Changing a minibinder against a phage tail assembly chaperone

The binder covers a mixed surface on a tail assembly chaperone from an unclassified Caudoviricetes phage: several strands, the side of a helix and an acidic stretch near the C-terminus. All structures and outcomes here are computed, so a change in binding is a prediction and never a measurement.

Target: MAKTFATFELADGTVHTDVRITLQDKLQHERTARAKNWDIEKEAFRTTAFWAWHAGKREGLHDLTWEQFEETAVDAAVYSPEEDDEEPGSAEGLAQS

Starting binder, 68 residues: MSKMERRILSIIMQMNPGKLEAAKRDFERAVREGDFKGLERKFVREYEESPSPILRLNLKRIIRILRQ

Structure prediction before any mutation:
Amino acid sequence: MAKTFATFELADGTVHTDVRITLQDKLQHERTARAKNWDIEKEAFRTTAFWAWHAGKREGLHDLTWEQFEETAVDAAVYSPEEDDEEPGSAEGLAQS
Amino acid sequence: MSKMERRILSIIMQMNPGKLEAAKRDFERAVREGDFKGLERKFVREYEESPSPILRLNLKRIIRILRQ
């Protein structure tokens, strides 16, 4: 539903911003988590990192395996601005935002 | 828990674990004491002092929610 983006920093200091996360990235995370028996509820940052890793690799921004990314990447965040918004309804929300 | 609080906690729980623990403690104290203005001031200071683009992004999102 909401558009979701990742920003992540690699070990060499490279930062990739606003990488679109797609359904494919989320489904692959779920498949991997089931296969590895990850506790998704207790490991929300692993989910964030995995989505960022998979989306970045899919977009050709890096060529790391998940294990290399998990071991070496500096940090990652995901952002979905639409989850923070009320639905406008009749909004003259106008605005450029 | 309010809608504001749920959204802030959701962002915190997705953060890097080292940063998560400190932010969660600050959030839980703000909830117990009803002091979200104090939380905002602390996160604004941390935002201003941090060189990390990822931490700044997470804090910026939380600060925006606190200011709504």

At the start, the binder's Ile54 and Pro53 lie on the strands, its Asn16 and Pro17 rest against target Phe45, and its Arg7 and Arg61 form salt bridges with target Asp84. Each trial alters the best design so far, called the template, and is compared with it. All changes are in the binder.

1. N16I is expected to hurt. The loop residue Asn16 packs against target Phe45, whereas the isoleucine variant cannot be placed reliably on the target. A hydrophobic side chain might seem to suit an aromatic neighbour, but branching may fit this loop poorly.

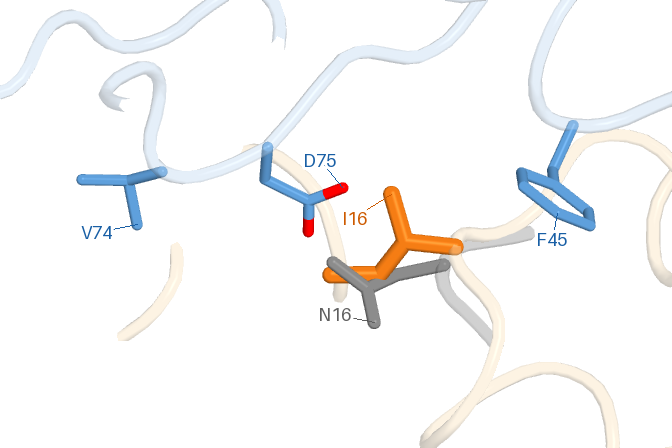
N16I beside target Phe45, Val74 and Asp75, with the old side chain gray, the new one orange and target residues blue. Throughout, dashed lines are the polar contacts of just the one model drawn; the text counts only contacts that most of the models share.

2. R7H with S10K, both in helix 1, is expected to give a much stronger binder, and becomes the template. Arg7 reached target Asp84 and the backbone of Glu83; His7 packs and hydrogen-bonds with Asp84 alone. Lys10 forms a salt bridge with Glu83, where serine had no steady partner. Elsewhere, binder Arg64 gains a salt bridge with Asp85, while Arg61 loses its hydrogen bond to the target's Val78 backbone. Broader pairing with the acidic stretch plausibly explains the gain, though neither change is tested alone.

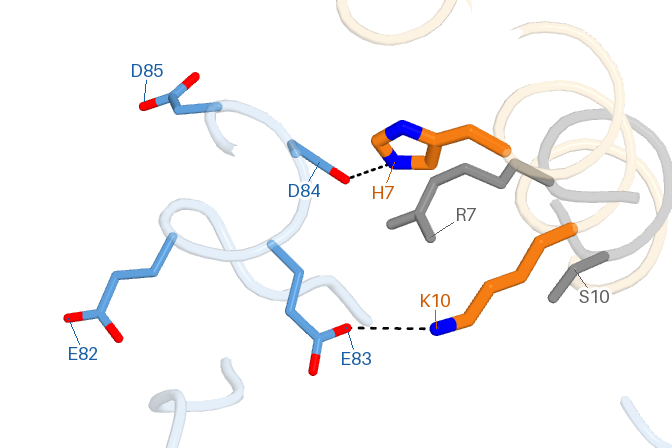
R7H and S10K with target Glu82, Glu83, Asp84 and Asp85.

3. P17L with L57V is expected to hurt badly. In helix 2, Leu17 gives up proline's contact with target Phase-facing residue Phe45. In helix 4, Val57 keeps leucine's contact with target Tyr79 and adds Thr7. Binder Arg61 regains its backbone hydrogen bond, but Lys10 loses its salt bridge, so the losses may outweigh the additions.

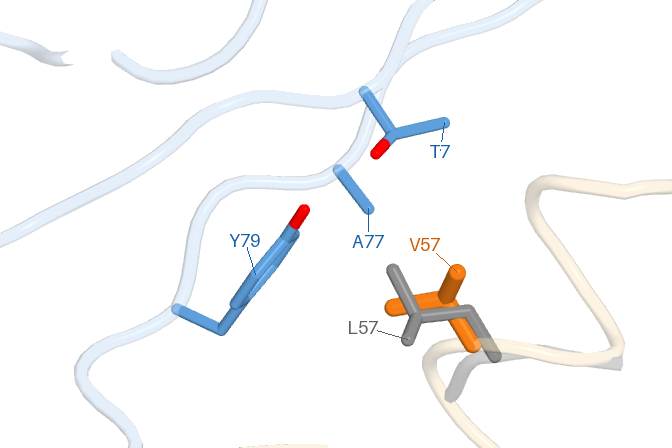
L57V with target Thr7, Ala77 and Tyr79.

4. Q14I with P53L is expected to make a far weaker binder. Gln14, in helix 1, only grazes target Phe45, Thr48 and Val78, while Pro53, in helix 4, rests on target Val15. No dependable complex emerges for the variant, and either change could be responsible.

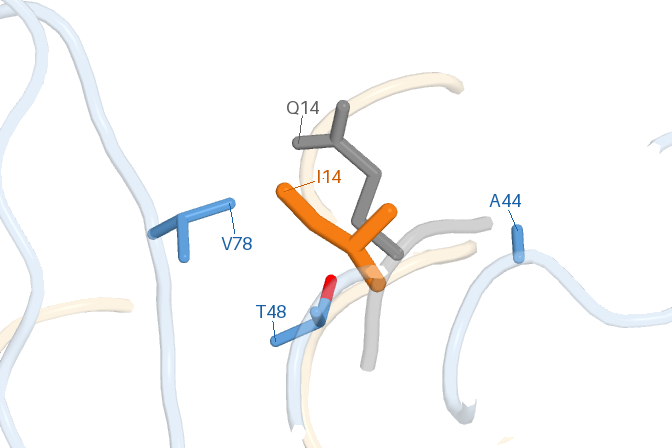
Q14I laid onto the template's pose, with target Ala44, Thr48 and Val78.

5. P17A with L57R is expected to hurt greatly. Pro17 and Leu57 pack on the target's Phe45 and Tyr79 rings, and with both replaced the binder's position is uncertain. Alanine offers less surface, and arginine may put a charge where nonpolar packing fits better.

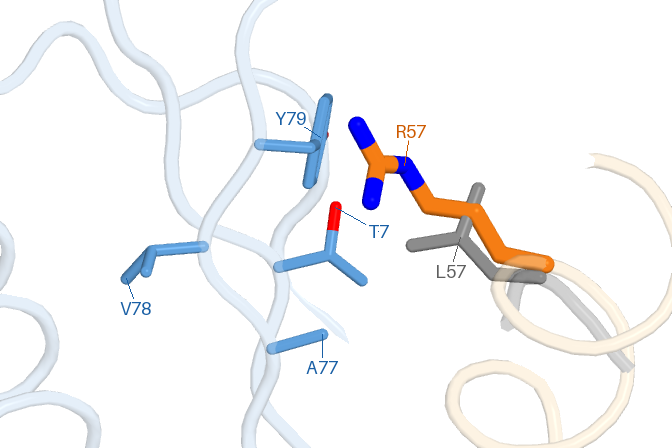
L57R laid onto the template's pose, with target Thr7, Ala77, Val78 and Tyr79.

6. From H7F with N16D, a much weaker binder is expected. In the template, His7 hydrogen-bonds to target Asp84, and Asn16 to target Asp75 while packing on Phe45. The variant has no trustworthy placement. Phenylalanine cannot make the histidine's bond, and Asp16 could repel Asp75.

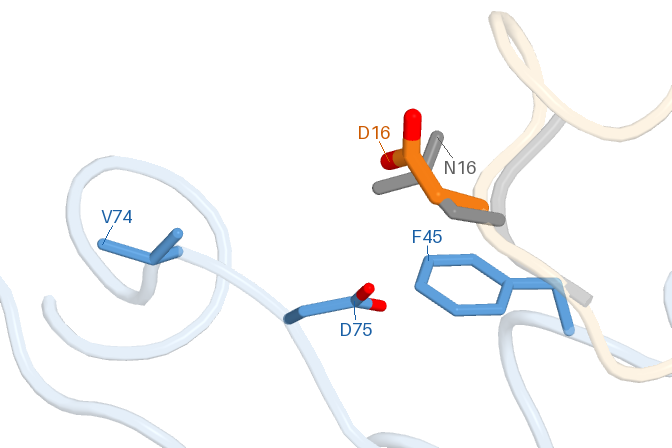
N16D with target Phe45, Val74 and Asp75.

7. M13K is expected to hurt. Met13, in helix 1, just brushes target Ala44; lysine brushes Ala44 and Phe45, and binder Arg61 recovers its bond to the Val78 backbone. These contacts do not explain the decline.

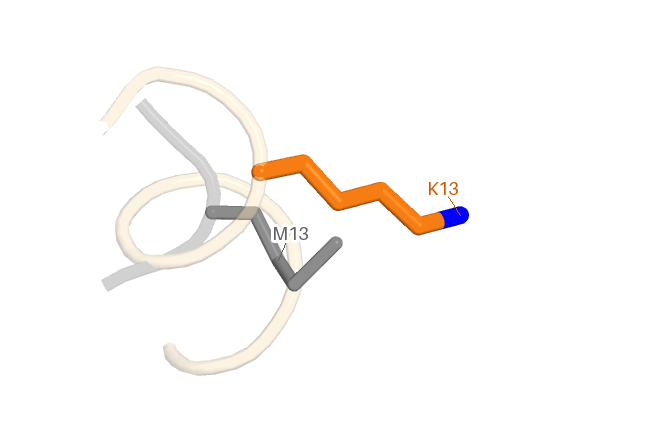
M13K, with no target residue close enough to be drawn.

8. N16S is expected to weaken binding. Serine still touches target Phe45 but loses asparagine's packing and hydrogen bond with Asp75, which instead forms a salt bridge with binder Lys19. Together with the isoleucine result, this suggests that asparagine's particular shape and polarity suit the loop.

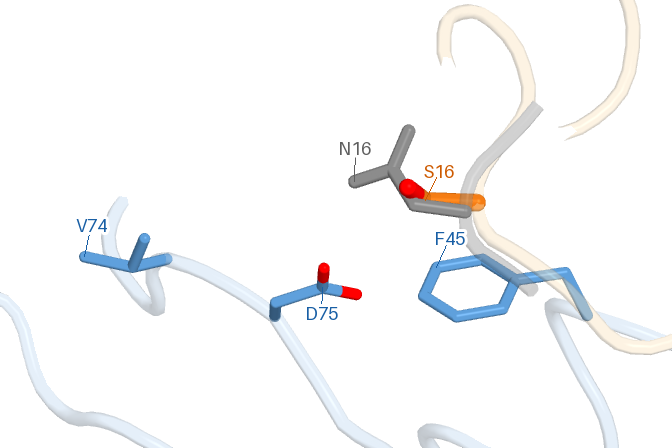
N16S with target Phe45, Val74 and Asp75.

9. Q68M is expected to help greatly, and is carried forward. At the binder's C-terminus, glutamine makes only glancing contact with target Asp84, whereas methionine packs on Asp85 and Glu87. Even acidic residues have nonpolar carbons, and a flexible hydrophobic side chain probably gains by lying along them.

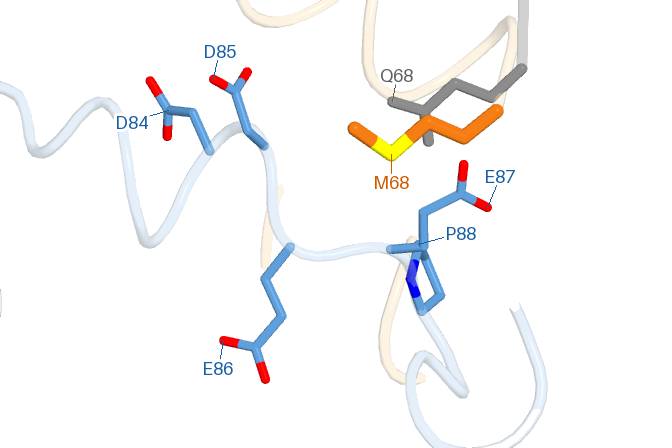
Q68M with target Asp84, Asp85, Glu87 and Pro88.

10. P17I with R61W is expected to yield a far weaker binder. In this template Pro17 touches target Phe45, while Arg61, in helix 4, packs on Tyr79, hydrogen-bonds to the Val78 backbone and pairs with Asp84. The variant's docking is unresolved. Tryptophan cannot supply that salt bridge, but the proline change may contribute too.

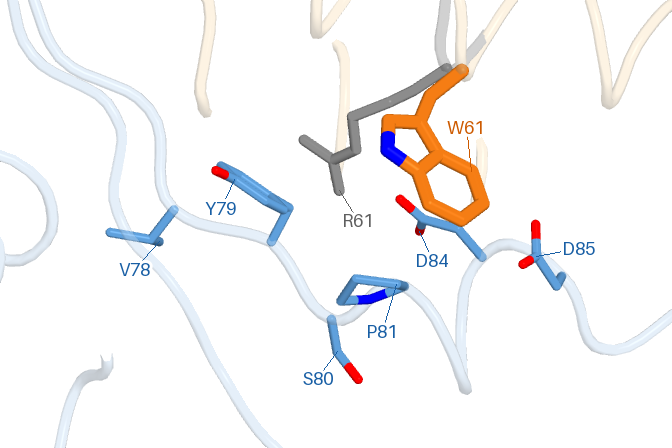
R61W laid onto the template's pose, with target Val78, Tyr79, Asp84 and Asp85.

11. H7F with M68I is expected to hurt severely. His7 bonds to target Asp84 and Met68 lies along Asp85 and Glu87; without them, no reliable arrangement is found. Phenylalanine lacks a hydrogen-bond donor in its ring, and isoleucine may lack methionine's reach.

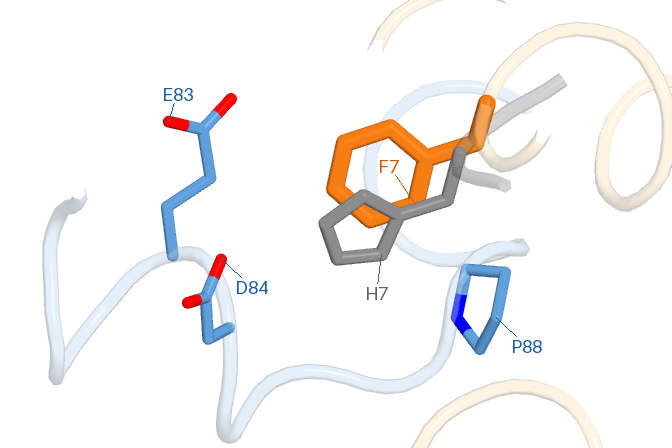
H7F with target Glu83, Asp84 and Pro88.

12. With I54V, the design is expected to be a weaker binder. In helix 4, valine touches the same target residues as isoleucine: Thr7, Phe8, Asp75, Ala76 and Ala77. Being a carbon smaller, it may fill this site less well. The distant salt bridge from binder Lys10 to Glu83 also disappears.

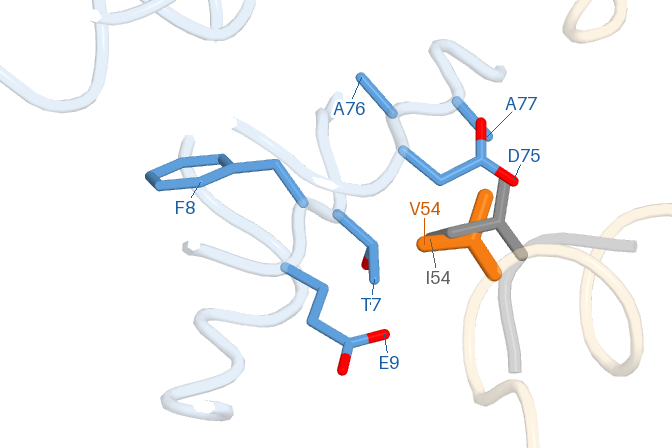
I54V with target Thr7, Phe8, Asp75, Ala76 and Ala77.

13. E49K is expected to make little difference, and the template stays. Neither side chain at this helix 3 position has a lasting target contact, although binder Ile54 loses touch with Ala77. Added positive charge seems to offer little without a partner.

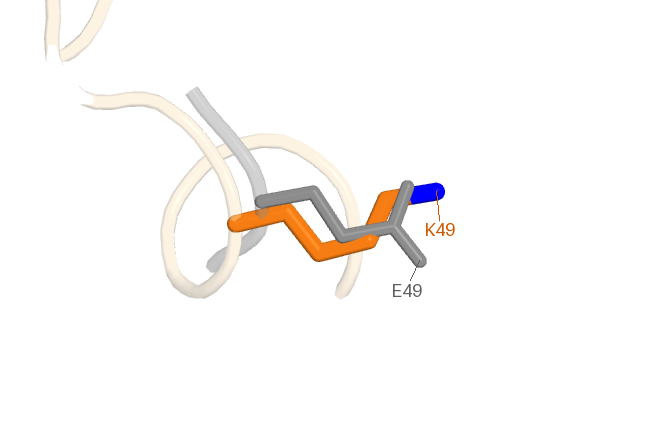
E49K, with no target residue close enough to be drawn.

14. Q14L is expected to hurt a great deal. Leucine packs on target Ala44, replacing glutamine's faint contacts with Phe45, Thr48 and Val78. The contacts do not account for so large a loss, but, as with isoleucine in trial 4, a hydrophobic replacement here brings no expected benefit.

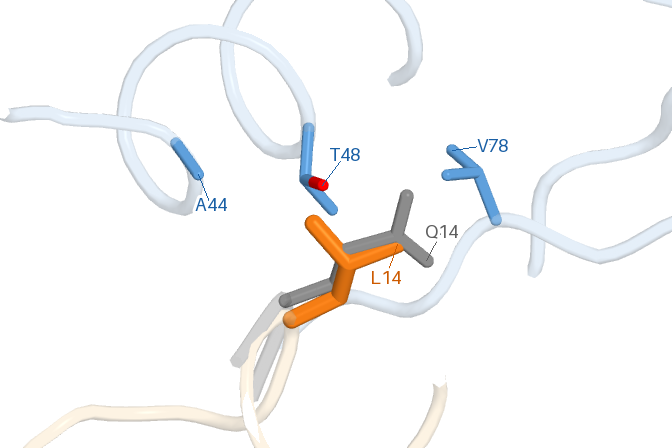
Q14L with target Ala44, Thr48 and Val78.

15. K19P with P53V is expected to give a stronger binder, which becomes the template. Position 19, in helix 2, has no steady target contact before or after, and Val53 packs on target Val15 as proline did. The contacts reveal no cause; a subtle shift in backbone shape or packing could come from either change.

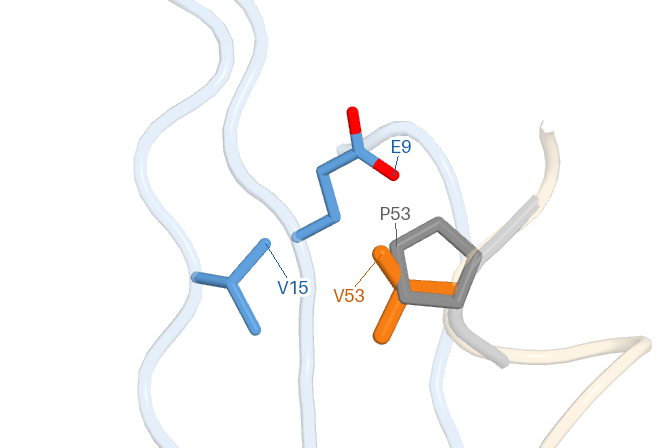
P53V with target Glu9 and Val15.

16. N58A is expected to weaken binding greatly. Asn58, in helix 4, scarcely reaches target Ala77, yet the alanine variant has no well-defined place on the target. So light a contact does not explain this; the asparagine may support the binder's own structure.

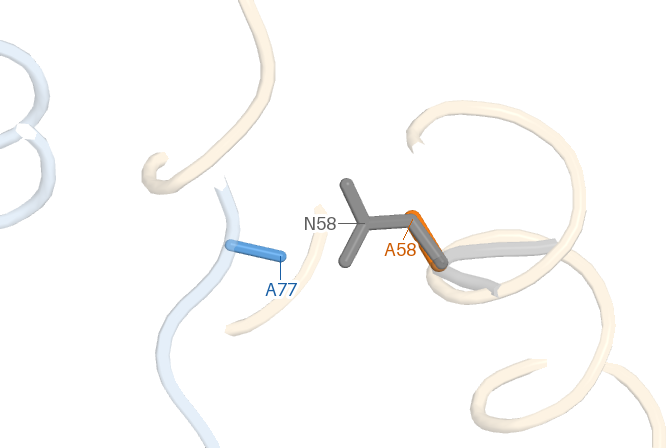
N58A laid onto the template's pose, with target Ala77.

17. H7Y with L57S is expected to hurt heavily. His7 bonds to target Asp84 and Leu57 packs on target Thr7 and Tyr79, but the variant's position cannot be predicted with confidence. Tyrosine may be too long for the histidine's site, and serine removes nonpolar bulk.

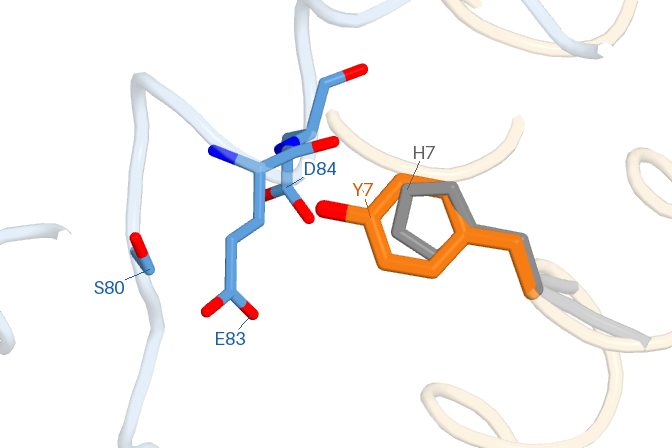
H7Y laid onto the template's pose, with target Ser80, Glu83 and Asp84.

The best design overall comes from trial 15 and carries R7H, S10K, K19P, P53V and Q68M. It is expected to be a much stronger binder than the start, and its interface is predicted with confidence.

Final binder: MSKMERHILKIIMQMNPGPLEAAKRDFERAVREGDFKGLERKFVREYEESPSVILRLNLKRIIRILRM

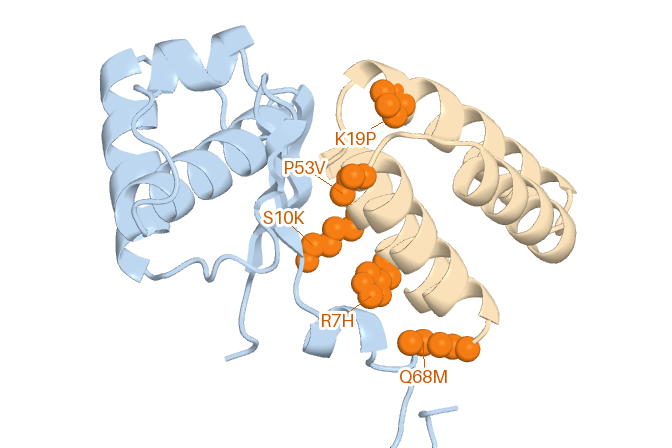
The final complex, with the target pale blue, the binder pale orange and side chains that differ from the start as orange spheres.

On the target's strands, the predictions favor nonpolar packing: binder Ile54 across Thr7, Phe8 and Asp75 to Ala77, Leu57 on Thr7 and Tyr79, and Val53 on Val15. Beside target Phe45 they favor the binder's Pro17 and Asn16, whose amide also bonds to Asp75. The acidic stretch is best served by well-placed donors and positive charges, with binder Lys10 at Glu83, His7 and Arg61 at Asp84, and Arg64 at Asp85. Farther along, binder Met68 packs on Asp85 and Pro88, and Lys3 and Met4 also meet Pro88.

The predictions argue against shrinking binder Ile54 or replacing Asn16, and against changing Met13, Gln14 or Asn58 just because their contacts look slight. Phenylalanine or tyrosine at 7 and replacements at 17, 57 and 61 also look risky, though that evidence comes only from paired changes.